The target is a GH15-like domain-containing protein from Chloroflexota, possibly a single domain of it. The site is mostly helical, centred on the stretch from alanine and phenylalanine near one end of a helix to arginine and lysine at the other, with neighbouring loops contributing. The binder is a 64-residue minibinder with two helices. All structures and binding effects here are computed, and none is measured.

Target sequence: MRTQIKADVMKNGYSQERKAFVQSYGSKKLDASNLMLPLVGFIPATNPKMKSTIRAIQRELTSPQGYVYRYKDFDDGLDGAEGTFTICTFWLADNLIMLGEMEEARKLYDLTVSCANDLGLFSEQIEPGTGEMLGNFPQAFSHLALINTAVQLQRAAKTTQPPPTPA

Starting binder: SFADGFPMSTAELLRRTDATIAMVNQMIRDLRRAGLPSSPRKIADNKAMRRRLLEIRAWLRANQ

Predicted complex (target, then binder):
């Protein structure tokens, strides 16, 4: 693992103005792909810069229902051609699990699962107002994200079992 | 049951994992047939996804 690359990303990939990791160095645009940083072991979700990034994404890249956009174009009054991204919504749930916010993570997981068709298949994108499938369908990346989040929830539930009763 | 704290059973997770691996294997075959300039990068992405799915499957099998 290269300590110099990590130090460079921590310094140049983080925007002090946005208080978040951003799309590219020098950018001020949020990008939900930065939710992967804790998932790949680059930085803990509890690191202050990462937690601030998660909160910025929650505030600025989520629909009212809770679905997550990859990024938003500058507000030009156009609803984008892209919907919210199934994988980004599961990535947010993963980060909430890593923060110990289990109720919110489960709520977001259940919401996203509700968008599967009658065969349990997921699309790349979800129209946030209707739940309509957009983009590639079926999307293997969405299915991997589902499986990973379900596993993380299952693992967290096992670790929260009550301790044995004292003798 | 899995509804009380588990989002789905281990058996269902294994079934979905295997189905997703099959989907990825088919995608790799289709990308090889297409032979487009973007195909090598997309094949690499799909192989990485398959590696992750295989790791998850191993974990699920060990934790049944």
């Amino acid at each position: 693992m290269r300590t110099q690359i990590k130090a460079d990303v921590m310094k140049n990939g983080y925007s002090q103005e946005r208080k978040a990791f951003v799309q590219s160095y020098g950018s001020k645009k949020l990008d939900a792909s930065n939710l992967m940083l804790p998932l790949v072991g680059f930085i803990p979700a509890t690191n202050p810069k990462m937690k601030s990034t998660i909160r910025a994404i929650q505030r600025e890249l989520t629909s009212p229902q809770g679905y997550v956009y990859r990024y938003k174009d500058f507000d030009d009054g156009l609803d984008g051609a892209e919907g919210t991204f199934t994988i980004c919504t599961f990535w947010l749930a993963d980060n909430l699990i890593m923060l110990g916010e289990m109720e919110e993570a489960r709520k977001l997981y259940d919401l996203t699962v509700s968008c599967a068709n009658d065969l349990g298949l997921f699309s790349e994108q979800i129209e946030p107002g209707t739940g309509e499938m957009l983009g590639n369908f079926p999307q293997a990346f969405s299915h991997l994200a589902l499986i990973n989040t379900a596993v993380q929830l299952q693992r967290a539930a096992k670790t929260t079992q009550p301790p044995p009763t004292p003798a | 049951s899995f509804a009380d704290g588990f989002p789905m059973s281990t058996a269902e997770l294994l079934r979905r994992t295997d189905a997703t691996i099959a989907m990825v294997n088919q995608m790799i075959r289709d990308l090889r047939r297409a032979g487009l300039p973007s195909s090598p990068r997309k094949i690499a992405d799909n192989k990485a996804m398959r590696r992750r799915l295989l790791e998850i499957r191993a974990w699920l099998r060990a934790n049944q």

Each variant is built on the best design so far and compared with it, beginning with the starting binder. Mutations are always in the binder, and the residues they contact belong to the target.

## Variant 1

The mutations are Phe6→Asn, Pro7→Thr, Arg16→Met and Leu53→Met. Phe6 lies against target Gln154, Ala157 and Lys158, and Pro7 against Tyr109, Ala150 and Leu153. On the first helix, Arg16 hydrogen-bonds to the Gly120 backbone and touches Leu146 and Ile147; on the second, Leu53 touches Leu144.

Predicted binding is much weaker. Both methionines keep the nonpolar contacts, but Met16 cannot make the hydrogen bond. Asn6 and Thr7 give up their predecessors' packing, probably a further cost, although Thr7 bonds to Arg106.

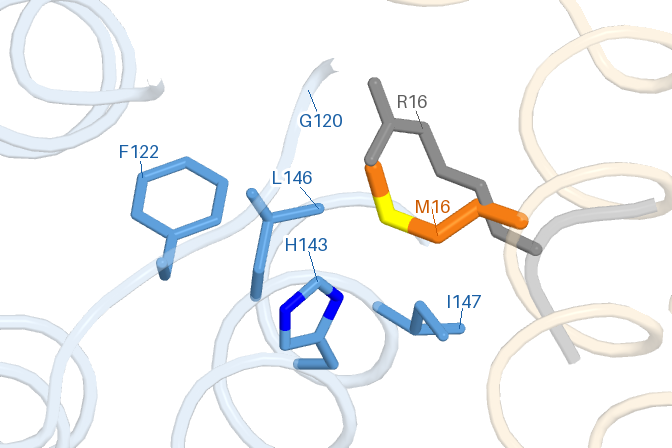
Arg16→Met near target Gly120, Leu146 and Ile147, with the old side chain gray, the new one orange and target residues blue. In every panel, a dashed line is a polar contact in that particular model; some don't hold up in repeat predictions, and the text doesn't count them.

## Variant 2

Pro7→Ala comes with Leu13→Met, Met23→Trp and Leu53→Ile. Pro7 and Leu53 sit as before. On the first helix, Leu13 grazes target Ile147, Ala150, Val151 and Gln154, while Met23 rests on Pro138, Ala140 and His143.

This is a far poorer predicted binder. The model cannot place it reliably, so crowding by the large Trp23 is only one possible cause.

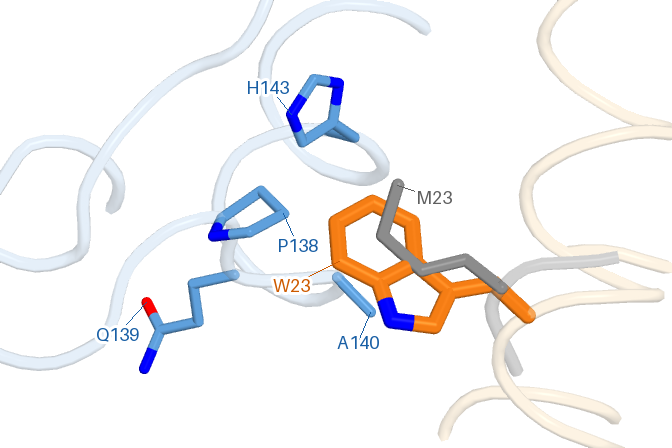
Met23→Trp beside target Pro138, Ala140 and His143.

## Variant 3

This variant combines Leu13→Tyr, Thr20→Ser, Met23→Leu and Arg52→Asp. Alongside Leu13 and Met23, Thr20 touches target Ala140 and His143. Arg52 lies along Leu144 and hydrogen-bonds to Asn148.

The predicted effect is strongly negative, and no dependable pose emerges. Aspartate may be too short to replace Arg52, but its effect is not isolated.

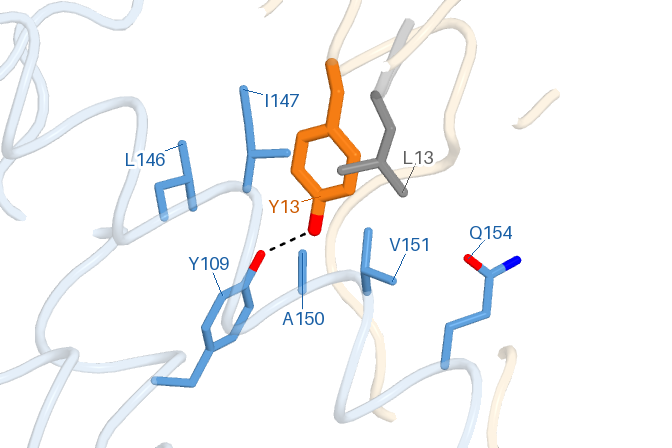
Leu13→Tyr near target Ile147, Ala150, Val151 and Gln154.

## Variant 4

Here the mutations are Pro7→Tyr, Thr20→Gln and Asn63→Gln. Pro7 meets target Tyr109, Ala150 and Leu153, Thr20 meets Ala140 and His143, and Asn63, in the tail, just brushes Lys158.

Together they are expected to reduce affinity sharply. The binder's position is uncertain; larger side chains may not fit where Pro7 and Thr20 sit.

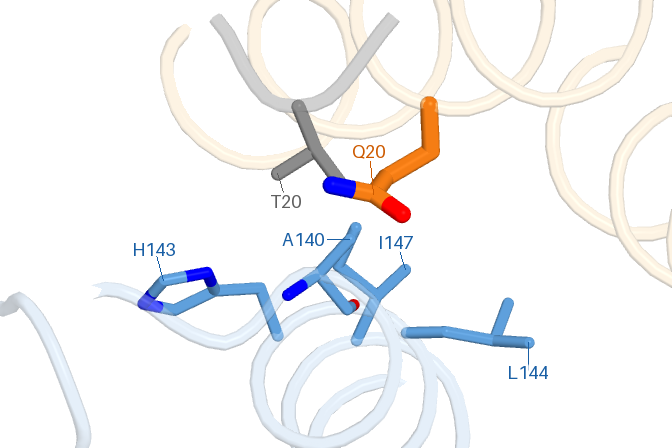
Thr20→Gln beside target Ala140 and His143.

## Variant 5

Pro7→Val and Arg16→Ile accompany Met49→Tyr. They replace the loop proline, the arginine bonded to target Gly120, and a second-helix methionine covering Ala140, Phe141 and Leu144.

Predicted binding is again much weaker, without a trustworthy pose. Isoleucine cannot supply the side-chain hydrogen bond, which plausibly contributes.

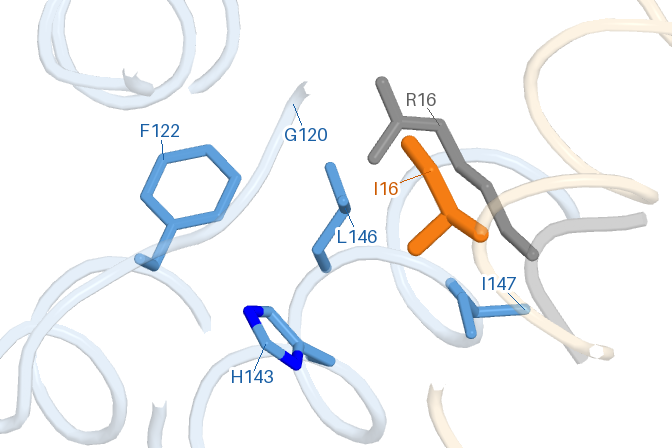
Arg16→Ile near target Gly120, Leu146 and Ile147.

## Variant 6

The mutations are Leu13→Trp, Arg16→Ile, Thr20→Met and Asp45→Phe. The first three positions face the target helix around His143 and Ile147, and Asp45 only skims Phe141.

The result is a far poorer predicted binder, docked differently. Trp13 meets Met36, Leu39 and Val40, Met20 meets Trp91, Phe45 meets Gln23 and Tyr71, and Ile16 has no lasting partner. The added bulk may be incompatible with the original site.

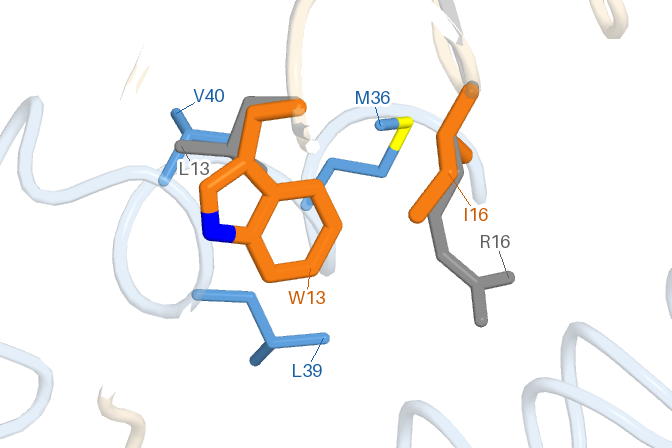
Leu13→Trp and Arg16→Ile with target Met36, Leu39 and Val40, the old binder overlaid on the new pose.

## Variant 7

Met8→Tyr is joined by Ser38→Asp, Lys42→Gln and Asp45→Ile. Met8, in the opening loop, touches target Leu146, and Asp45 skims Phe141. Ser38 and Lys42 have no consistent contact.

The predicted effect is negative. Tyr8 adds Val113 and Ile45 settles on Phe141, but binder Pro7 loses Leu153 and Arg16 loses Leu146. Rearrangement around the loop may offset the new packing.

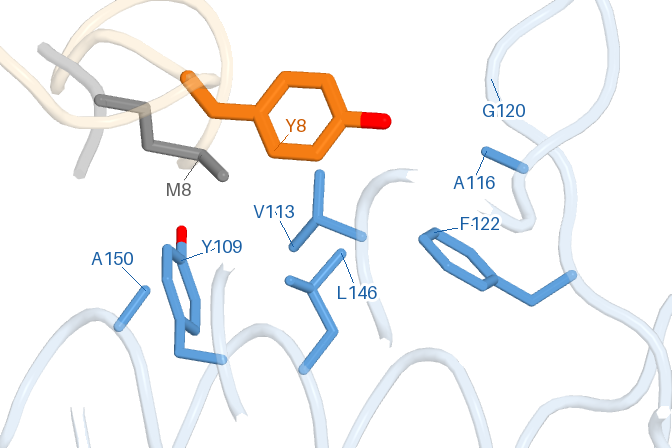
Met8→Tyr near target Val113 and Leu146.

## Variant 8

The single mutation Met23→Glu replaces the side chain resting on target Pro138, Ala140 and His143.

It is expected to enhance affinity, and Glu23 is carried forward. Glutamate keeps Ala140 and hydrogen-bonds to His143, suggesting that this histidine favors a well-placed acceptor over nonpolar contact alone. The pose also shifts, which may contribute: binder Phe2 gains Val113, Gly120 and Phe122, while Pro7 leaves Tyr109 and Leu153.

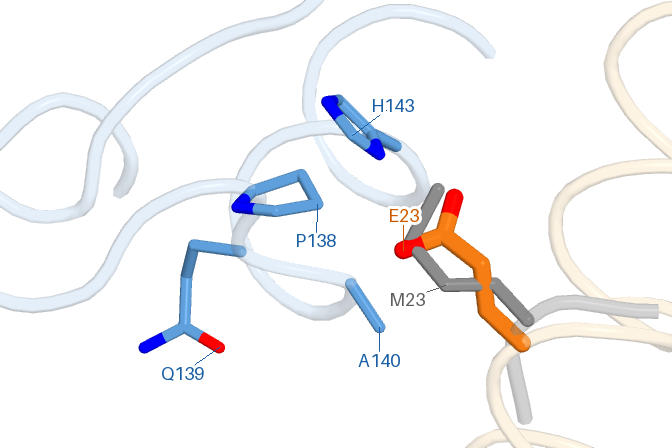
Met23→Glu beside target Pro138, Ala140 and His143.

## Variant 9

This variant introduces Ser9→Pro, Ala58→Arg, Trp59→Tyr and Asn63→Gln. Of the old residues, only Trp59 now holds a steady contact, against target Val151 and Arg155.

Predicted binding is stronger, and all four mutations are kept. Tyr59 preserves the aromatic packing and adds a hydrogen bond to Arg155, a plausible source of the gain, though not separately tested. Gln63 brushes Lys158, while Pro9 and Arg58 stay out of contact.

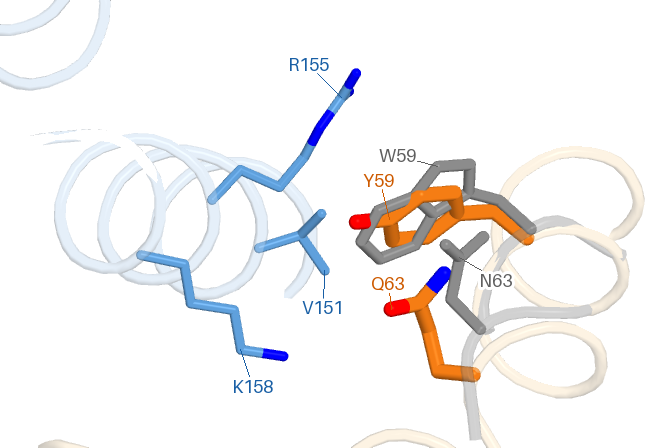
Trp59→Tyr and Asn63→Gln near target Val151, Arg155 and Lys158.

## Variant 10

Leu13→Tyr comes with Met49→Leu, Leu53→Gln and Ile56→Val. Leu13 grazes the target helix, Met49 covers Ala140, Phe141 and Leu144, Leu53 touches Leu144, and Ile56 touches Ile147 and Asn148.

This is a poorer predicted binder, with a shifted pose. Tyr13 packs against Ile147 and Ala150, and Gln53 bonds to Asn148. However, Leu49 moves to Met36 and Val40 and the shorter Val56 hardly reaches its partners, so the second helix probably fits less well.

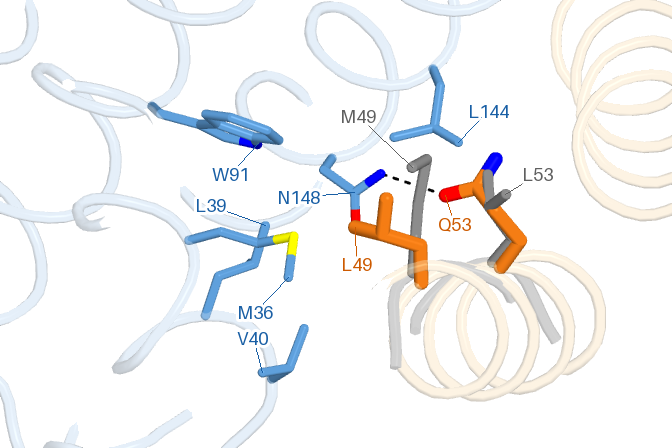
Met49→Leu and Leu53→Gln with target Met36, Val40, Leu144 and Asn148, the old binder overlaid on the new pose.

## Variant 11

Asp45→Glu lengthens an acidic side chain that skims target Phe141.

Predicted binding is essentially unchanged, and Asp45 stays. Glu45 finds no regular partner, suggesting that the original contact matters little.

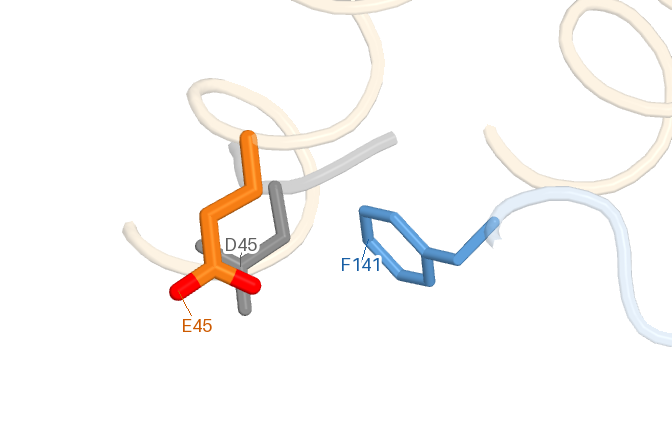
Asp45→Glu near target Phe141.

## Variant 12

Gly5→Pro alters a loop residue whose backbone hydrogen-bonds to target Tyr109.

The predicted effect is neutral, and Gly5 is retained. The bond disappears, so it seems dispensable, or else a stiffer loop compensates.

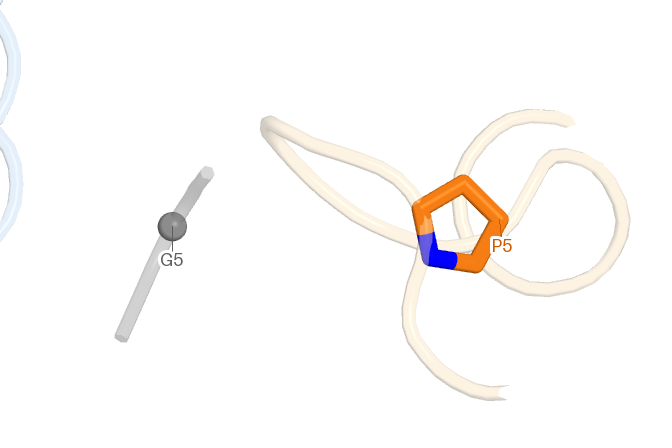
Gly5→Pro, with the old binder overlaid on the new pose and no target residue close enough to draw.

## Variant 13

Pro9→Ser, Glu23→Met, Arg58→Ala and Tyr59→Trp restore starting residues. Glu23 bonds to target His143 and Tyr59 to Arg155, while Pro9 and Arg58 lack steady partners.

The reversal is expected to reduce affinity. Met23 and Trp59 recover their original packing, but both hydrogen bonds vanish, supporting the idea that these polar contacts help.

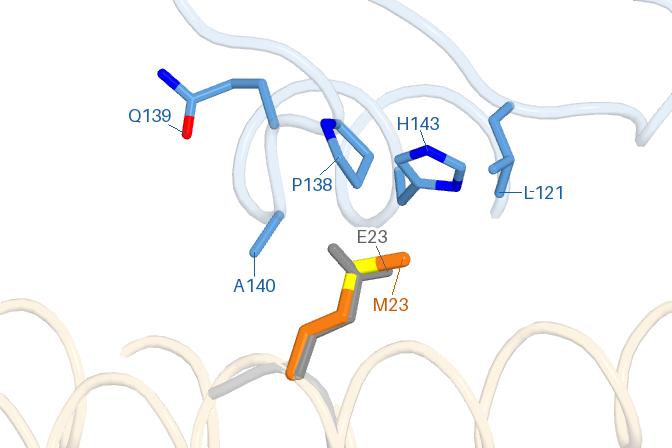
Glu23→Met beside target Pro138, Ala140 and His143.

## Variant 14

The mutations are Phe2→Gly, Leu13→Phe and Thr17→Arg. Phe2 nestles against target Val113, Gly120, Phe122 and Leu146, whereas Leu13 and Thr17 lightly touch the helix around Ile147.

Predicted binding is far weaker, and the binder cannot be placed with confidence. Removing the Phe2 ring and crowding the first helix are both possible causes.

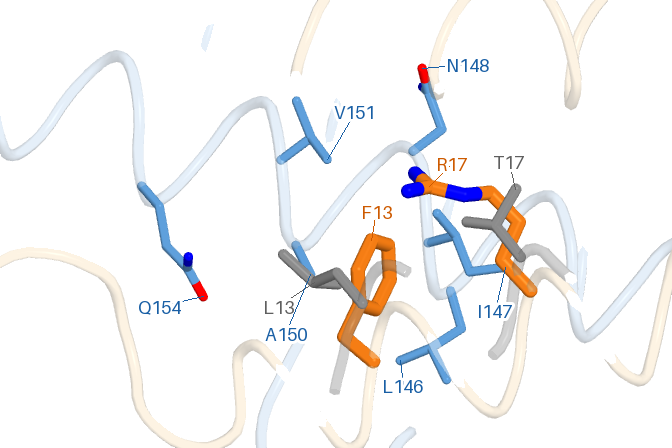
Leu13→Phe and Thr17→Arg near target Ile147, Ala150 and Val151, the variant overlaid on the earlier pose.

## Variant 15

Phe2→Trp is combined with Arg16→Met and Ile56→His. Phe2 occupies the patch around target Phe122, Arg16 bonds to Gly120, and Ile56 touches Ile147 and Asn148.

The predicted effect is strongly negative. Trp2 relocates to Met102, Arg106 and Ala157, and Met16 retains only Leu146. His56 bonds to Asn148, but binder Arg52 stops doing so. The new contacts apparently cannot replace those lost.

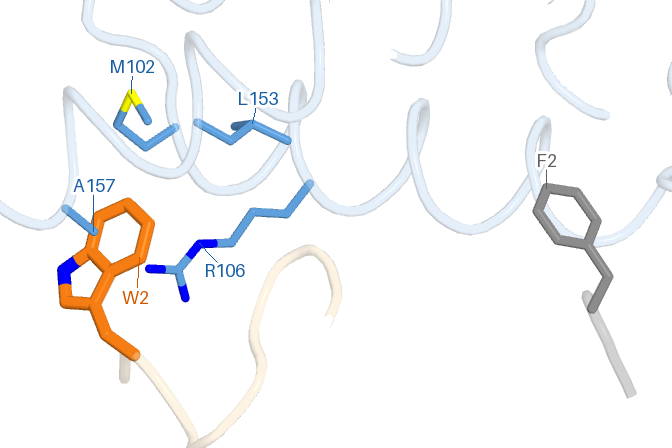
Phe2→Trp with target Met102, Arg106 and Ala157, the old binder overlaid on the new pose.

## Variant 16

This variant has Leu13→Tyr, Arg16→Leu, Glu23→Tyr and Met49→Phe. Leu13 grazes the target helix, Arg16 and Glu23 bond to Gly120 and His143 respectively, and Met49 covers the Phe141 patch.

It is a much poorer predicted binder and adopts another pose. Tyr13 meets Leu39 and Val40, Leu16 meets Phe141, Tyr23 bonds to Glu124, and Phe49 lies among Tyr71, Trp91 and their neighbours. Losing both original bonds while adding rings probably disfavors the earlier fit.

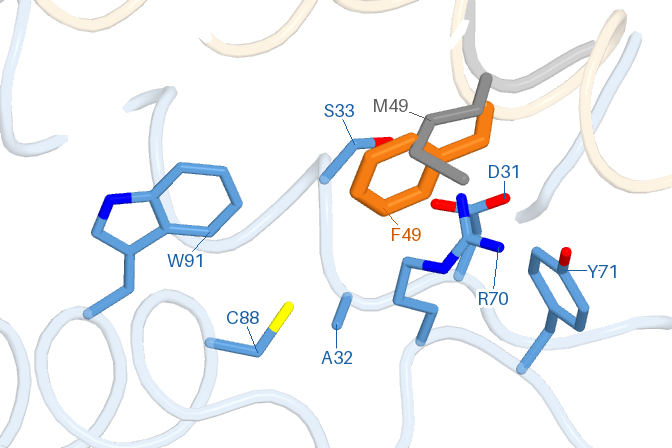
Met49→Phe among target Arg70, Tyr71 and Trp91, the old binder overlaid on the new pose.

## Variant 17

Thr10→Lys, Arg15→Tyr and Met27→Glu all lie on the first helix. Thr10, initially bonded to target Gln154, now lacks a steady partner, as does Arg15. Met27 grazes Ala140.

These mutations are expected to enhance affinity and are kept. None of the new side chains holds a contact, so any benefit is probably indirect. Elsewhere, binder Tyr59 and the Asp4 backbone gain bonds to Gln154 and Leu13 settles on Ala150, while Phe6 and Pro7 shed some contacts.

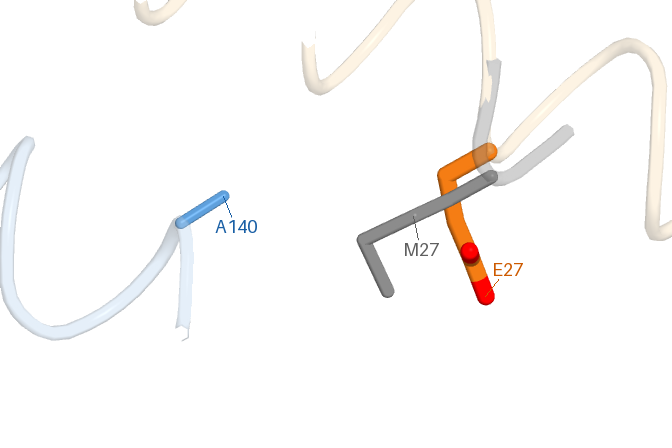
Met27→Glu near target Ala140.

## The final design

Variant 17 is the best overall, a far better predicted binder than the start, with a confidently modelled interface. It carries Ser9→Pro, Thr10→Lys, Arg15→Tyr, Met23→Glu, Met27→Glu, Ala58→Arg, Trp59→Tyr and Asn63→Gln.

Final sequence: SFADGFPMPKAELLYRTDATIAEVNQEIRDLRRAGLPSSPRKIADNKAMRRRLLEIRRYLRAQQ

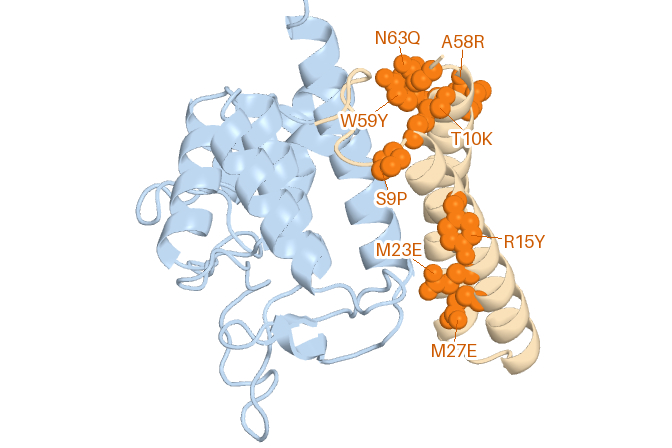
The final complex, with the target pale blue, the binder pale orange and side chains that differ from the start as orange spheres.

The predictions favor a compact nonpolar core. Binder Pro7 fits target Tyr109, Ala150 and Leu153, Leu13 meets Ala150, and Thr20 meets Ala140 and His143. Binder Met49, Leu53 and Ile56 cover the stretch from target Ala140 to Asn148.

Around that core, they favor side chains that hydrogen-bond. Binder Arg16 reaches the target's Gly120 backbone, and Arg52 reaches Asn148. Glu23, the only gain isolated by a single mutation, bonds to His143. Tyr59 combines packing on Val151 and Arg155 with a bond that ends up at Gln154, while Gln63 bonds to Gln154 and Lys158.

The predictions argue against nonpolar replacements for binder Arg16, bulkier residues at 13, aromatic rings at 23 or 49, and replacing Pro7 or Thr20. These warnings come from combined mutations, so each is provisional on its own.